Researcher: The binder covers an extended strand near the N terminus of the bacterial bifunctional protein PyrR, plus a neighbouring patch from the other end of that chain.

The target sequence is: MEDILTLKSKKVIAGERKMAGLLERLAESILKSHPHLEDLVLIGIRCGGIPVTNRLKEIFKKRLGLELPVGYLDITLYRDDWTRISQHPEIKKTEIPFSIEDKIILLVDDVLFTGRTVRAAMDALIDLGRPKKIELAVLVDRGGREFPIEPTFCAMKVKKVAPFDYVSVYFKELHGKDQICLESK

The starting minibinder, 67 residues long, is: SPGNERLRAVLRSRTVLGPEDDGSDVIDVEARISVGGTDEPARRRMRRLRRLAERLFAATVARLLAL

Modelled complex:
Amino acid sequence: MEDILTLKSKKVIAGERKMAGLLERLAESILKSHPHLEDLVLIGIRCGGIPVTNRLKEIFKKRLGLELPVGYLDITLYRDDWTRISQHPEIKKTEIPFSIEDKIILLVDDVLFTGRTVRAAMDALIDLGRPKKIELAVLVDRGGREFPIEPTFCAMKVKKVAPFDYVSVYFKELHGKDQICLESK
Amino acid sequence: SPGNERLRAVLRSRTVLGPEDDGSDVIDVEARISVGGTDEPARRRMRRLRRLAERLFAATVARLLAL
């Protein structure tokens, strides 16, 4: 018989109230750069980028009375590590019901880690047209870059994340609670 | 006799870092141990693994506190 020892850890670094404040801070930094949101469209990376995108849209609607165009992007087929995913990868639907031509794309995700997701998202976007520019908004930057990619807007940085730990963001819409935590497997 | 019996142990701690235990700024750590058998050799292995788990537990909490 095999003896087994497992260890799991979780550090909660933001609960519901703090997470709401981080989203307001993120929205405020975007508004400093785009006071009237002109030519701006939001594109959330599936799946964690969706709640961030939708919450940002609602904050801007509440503050300025403006409804920004919103799209959602699946990057499964654009990853450079696709051969290490199962032989039958799940492909989610890309939903961008507007032209990105000459737009300022605000690409949105919950956590920035290696930059591989962002690189794949940029590849997918340039296949759809020629935007005026692409900017990146993330709720959490956990470091650990493998590409020279930095966010344009970032609400929180988490430093010294160990190699086998990961940053998880939970949303009421997907998980029943708002929480940011540092977890081990 | 059933050779599939196991000894099991669970170690848990919760450290509250903020002014209140409201689910924010908390560290939770859990270690689970499962040892095959229930005889004296199995009990010795369980004691050894519990001591190892305690050391790993303390190191993990210290690392998370430093972040």

How do they meet?

Modeller: All structures and binding effects here are computed predictions, not experimental measurements. The binder's second strand pairs with the target strand through backbone hydrogen bonds to target I4, T6, K8, K10 and V12. Side chains from that binder strand and the binder's helix cover target L5 and L7.

Researcher: Each round is compared with the baseline, the best design so far. Binder T60, on the helix, rests against target L7. Does binding rise after T60Y?

Modeller: No, predicted binding stays flat, so T60 stays. The tyrosine reaches target S9 as well as L7, and binder D22 picks up contacts with target G15 and R17, without evident benefit.

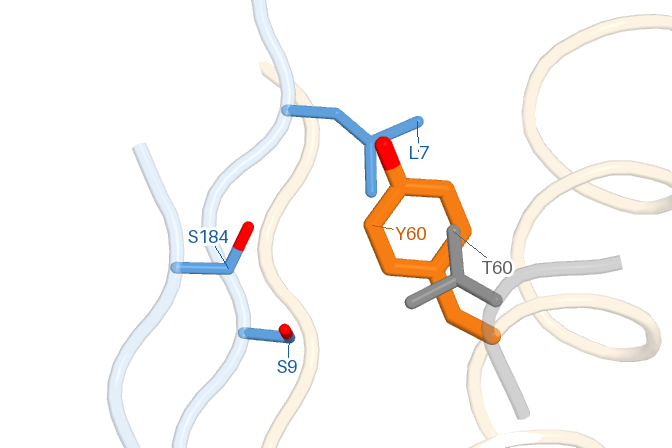
T60Y beside target L7, S9 and S184, with the old side chain gray, the new one orange and target residues blue. Here and below, any dashes link polar atoms that lie close in one sampled model; the description keeps to bonds found in a majority of the models.

Researcher: Binder S24, in a loop, hydrogen-bonds to the backbone of target G15. What does S24P do?

Modeller: Nothing notable; modelled binding holds steady, and the baseline stands. Proline makes no lasting target contact, binder D25 loses its bond to target V12, and binder V29 leaves target S9. Those contacts appear dispensable here.

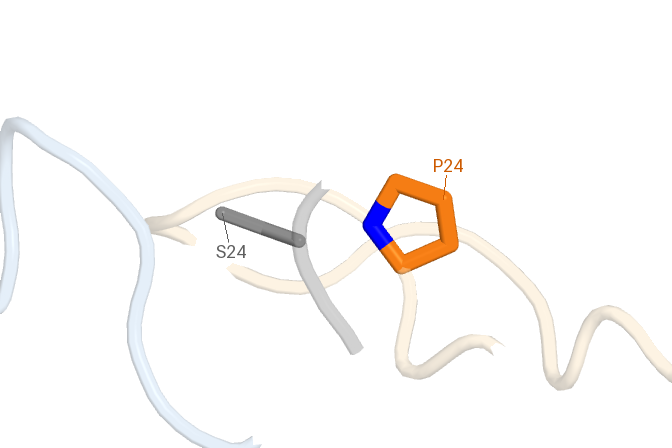
S24P, with the old binder laid onto the new pose and no target residue close enough to draw.

Researcher: Binder loop residue E5 grazes target M1, while E30 on the second strand pairs with the backbone of target K8. True or false: E5K+E30D would cost binding.

Modeller: True, predicted binding falls sharply, and neither mutation is kept. No reliable bound arrangement emerges. Aspartate suits strands poorly and may disturb the pairing, but the two effects cannot be separated.

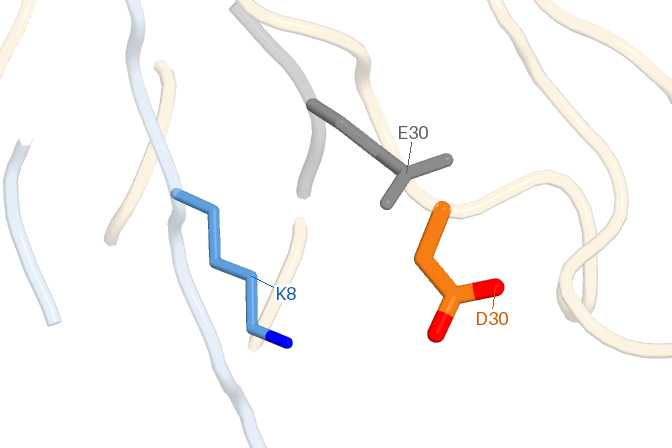
E30D near target K8, with the variant laid onto the earlier design's pose.

Researcher: On the same strand, binder D28 pairs with target K10, and binder A31 lightly brushes target L5, T6 and L7. Does binding rise after D28Q+A31L?

Modeller: No, it is predicted to drop steeply, and the pair is discarded. The binder cannot be placed with confidence. Leucine might crowd the interface, though the glutamine could also contribute.

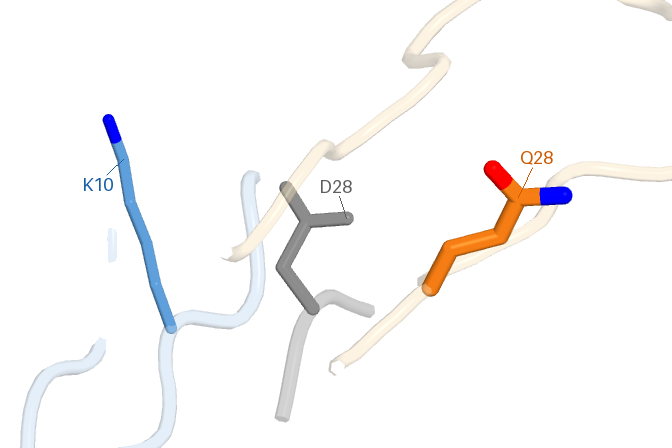
D28Q near target K10, with the variant superimposed on the earlier pose.

Researcher: What does A31Y+L64I do? It changes that same alanine and binder L64, a helix residue that lies against target K11 and bonds to it through its own backbone.

Modeller: It weakens predicted binding, so the baseline stays. The tyrosine presses on target L5 and L7, and the isoleucine touches target K11 without the hydrogen bond. Binder V29 loses target L7 and S9, and binder L52 loses target L5. The ring may displace its neighbours, but neither mutation is tested alone.

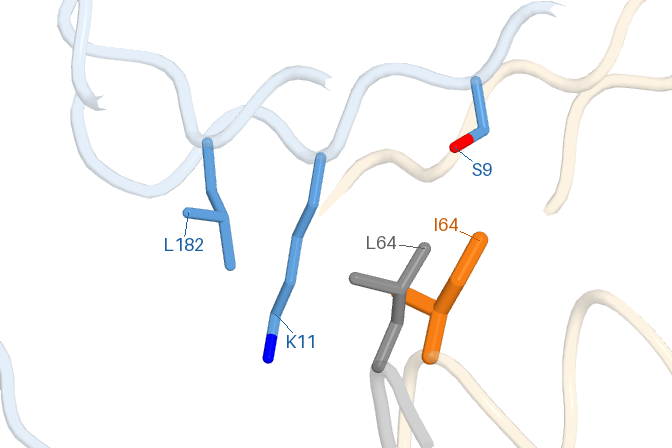
L64I among target S9, K11 and L182.

Researcher: Binder N4, in a loop, only skims target M1. True or false: N4H would cost binding.

Modeller: False; computed binding is retained, with no gain to carry forward. Histidine finds no stable contact, suggesting that this position contributes little.

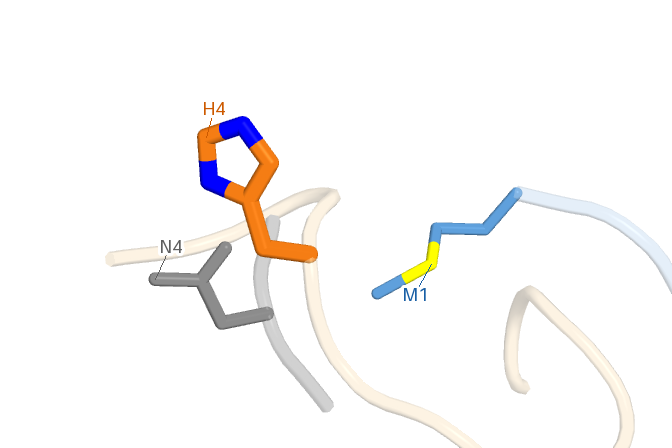
N4H near target M1.

Researcher: Binder E30 pairs with target K8, and binder L49 on the helix leans on target D3. Does binding rise after E30I+L49E?

Modeller: No, predicted binding falls a long way, and both are dropped. There is no dependable pose to inspect. Glutamate at binder position 49 could repel target D3, but this pair cannot show which mutation does the harm.

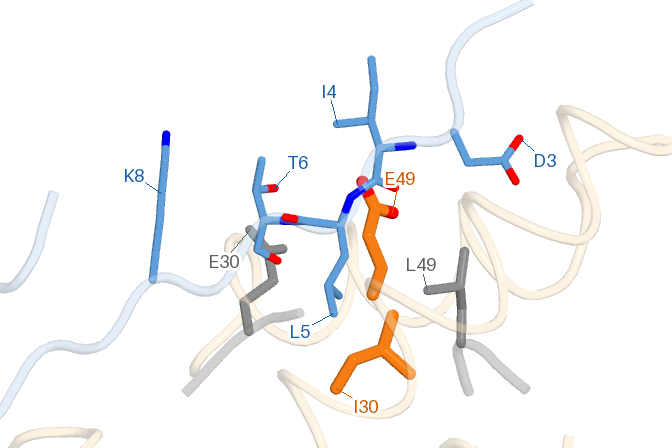
E30I+L49E laid onto the earlier pose, beside target D3, I4, L5, T6 and K8.

Researcher: Binder R45, on the helix, lies against target D3 and forms a salt bridge with it. What does R45M do?

Modeller: Expected binding holds steady, and R45 remains. Methionine hardly reaches target D3, and binder V29 loses touch with target S9. The salt bridge seems to add little, perhaps because water competes for both charges.

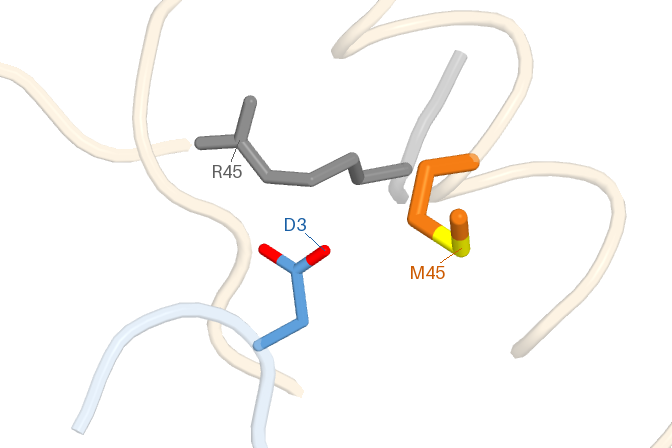
R45M beside target D3.

Researcher: The binder's C-terminal residue, L67, sits against target K160 and L182. True or false: L67V would cost binding.

Modeller: False; it gains predicted binding, and L67V enters the baseline. Valine keeps the contact with target L182 and gives up K160. A compact hydrophobic side chain may fit this edge more easily, although the contacts alone don't explain the gain.

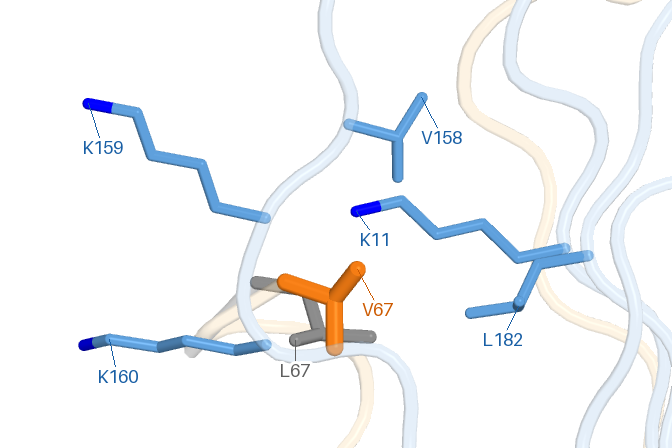
L67V with target K11, V158, K159, K160 and L182.

Researcher: Back to binder E30, the backbone partner of target K8. Does binding rise after E30I alone?

Modeller: No, modelled binding falls sharply, so E30 stays. No trustworthy pose is found, even without L49E. Isoleucine generally suits strands, so the loss may reflect a need for glutamate's charge and reach near target K8. That would also fit the result for the pair containing the shorter aspartate.

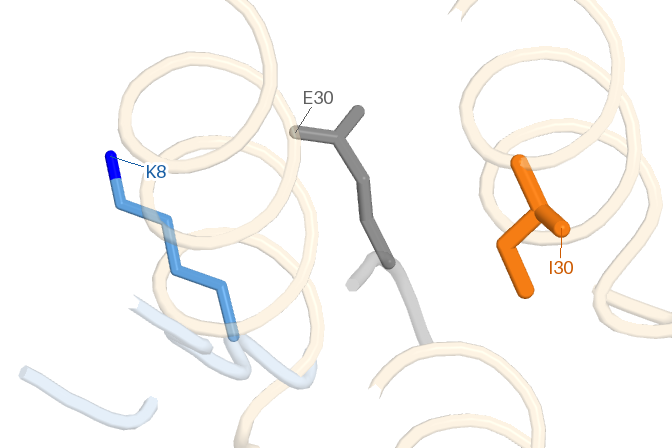
E30I near target K8, with the variant placed on the earlier pose.

Researcher: Binder I33, on the second strand, nestles against target L5. What does I33V do?

Modeller: It greatly weakens predicted binding and is set aside. The variant has no convincing placement on the target. Valine is just one carbon smaller, which suggests that packing around target L5 depends on isoleucine's full length.

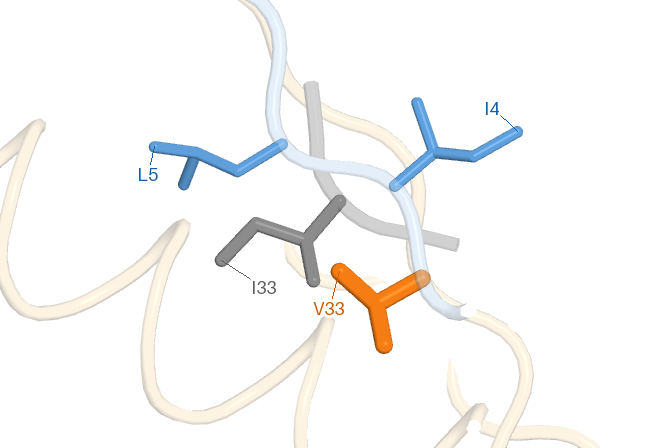
I33V laid onto the earlier pose, next to target I4 and L5.

Researcher: Binder D28 bonds backbone to backbone with target K10. True or false: D28E would cost binding.

Modeller: False; binding is predicted to hold, and the baseline keeps D28. Glutamate preserves both the backbone bond and the negative charge, so its extra length apparently matters little.

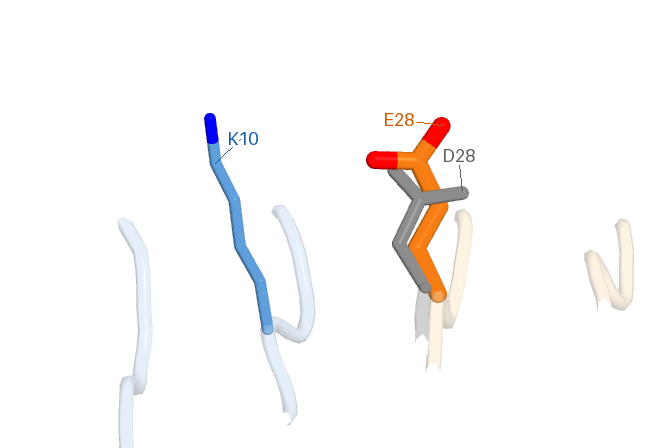
D28E beside target K10.

Researcher: At opposite ends of the second strand, binder D25 and G36 use their backbones to bond to target V12 and D3, respectively. Does binding rise after D25G+G36A?

Modeller: Yes, computed binding rises, and both join L67V in the baseline. Both bonds persist, and the alanine adds packing against target M1. Its methyl group may help, or glycine may ease the turn into the strand; neither can be credited alone.

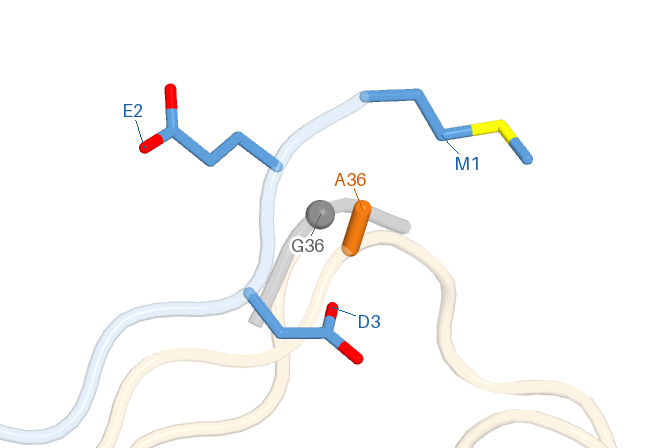
G36A beside target M1, E2 and D3.

Researcher: In this baseline, binder L49 on the helix contacts target L5. What does L49V do?

Modeller: It weakens modelled binding, so L49 stays. Valine still touches target L5, and binder A53 joins it, but binder I33 loses that contact, while binder L56 and F57 lose target L7. The shorter, beta-branched side chain probably shifts how the helix sits.

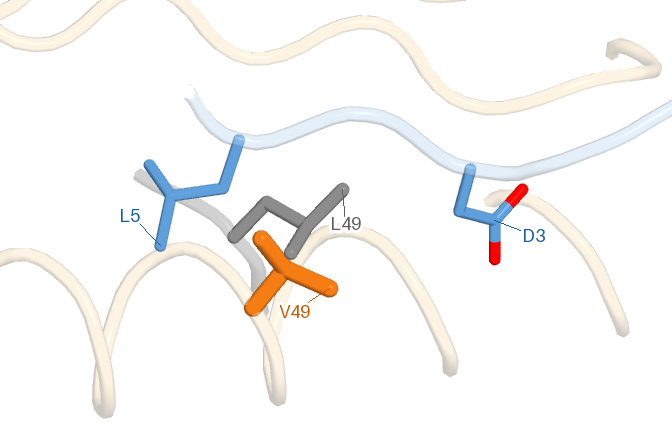
L49V near target D3 and L5.

Researcher: Binder loop residue D22 touches target G15 and R17 and hydrogen-bonds to the backbone of target R17 and K18. Binder A36 contacts target M1 and D3. True or false: D22Y+A36D would cost binding.

Modeller: True, some predicted binding is lost, and neither is kept. Tyrosine touches target R17 but makes neither hydrogen bond, and binder S24 loses its bond to target G15. Binder D36 keeps the alanine's contacts. Aspartate suits the exposed backbone amides at the start of a target helix, so losing D22 may hurt, as may adding negative charge near target D3.

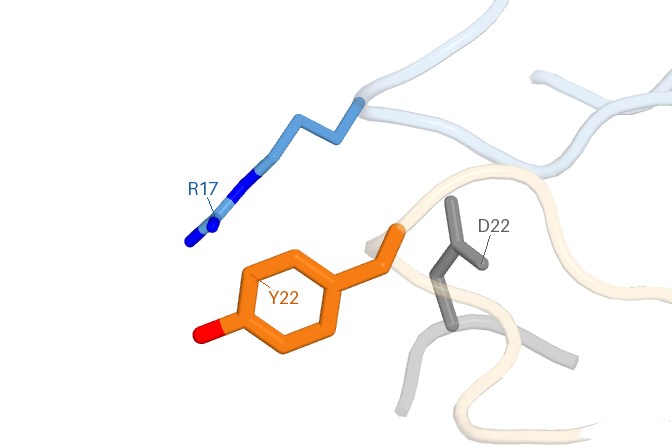
D22Y beside target R17, with the old binder laid onto the new pose.

Researcher: Binder F57, on the helix, rests on target L7. Does binding rise after F57I?

Modeller: Yes, it is predicted to rise, and F57I is carried forward. Isoleucine only grazes target L7, while binder T60 gains contact with that leucine and binder L56 loses it. The helix may settle better without the ring, but the contacts give no clear explanation.

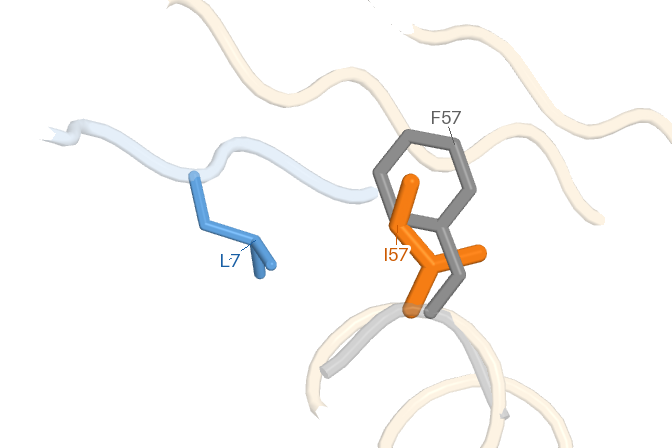
F57I next to target L7.

Researcher: Binder L17, on the first strand, scarcely meets target K11, and binder R32, on the second, pairs with target T6. What does L17F+R32E do?

Modeller: It weakens computed binding, leaving the baseline unchanged. Phenylalanine packs against target K11, and the backbone bond to target T6 survives. Binder S24 gains contact with target A14, and binder E30 gains packing and a salt bridge with target K8. These added contacts don't explain the loss, and either mutation could be responsible.

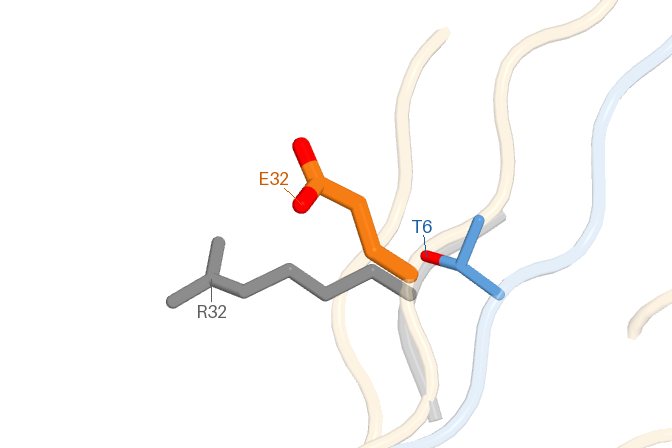
R32E beside target T6.

Researcher: Which design ranks highest overall?

Modeller: The one carrying D25G+G36A+F57I+L67V, which has a confidently modelled interface and is predicted to bind far better than the start.

Its sequence is: SPGNERLRAVLRSRTVLGPEDDGSGVIDVEARISVAGTDEPARRRMRRLRRLAERLIAATVARLLAV

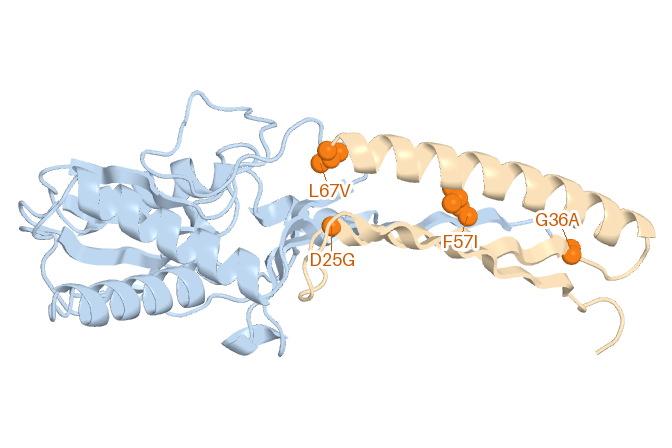
The whole final complex, with the target pale blue, the binder pale orange and side chains that differ from the start as orange spheres.

Researcher: What does this target want from a binder?

Modeller: The predictions favor a binder strand paired along target I4 to V12, with closely fitted hydrophobic side chains over target L5 and L7. On the binder, that means keeping glutamate at 30, isoleucine at 33 and leucine at 49, with isoleucine preferred to phenylalanine at 57 and valine to leucine at 67, against target L182. Less certainly, because the evidence comes from paired mutations, they favor small residues at binder positions 25, 31 and 36, and aspartate at 22 to meet the backbone of target R17 and K18.

Binder positions 4, 24, 28, 45 and 60 tolerate the single mutations tried, without gain. The predictions argue against shortening binder I33 or L49, replacing E30, or adding bulky side chains simply to make more contacts.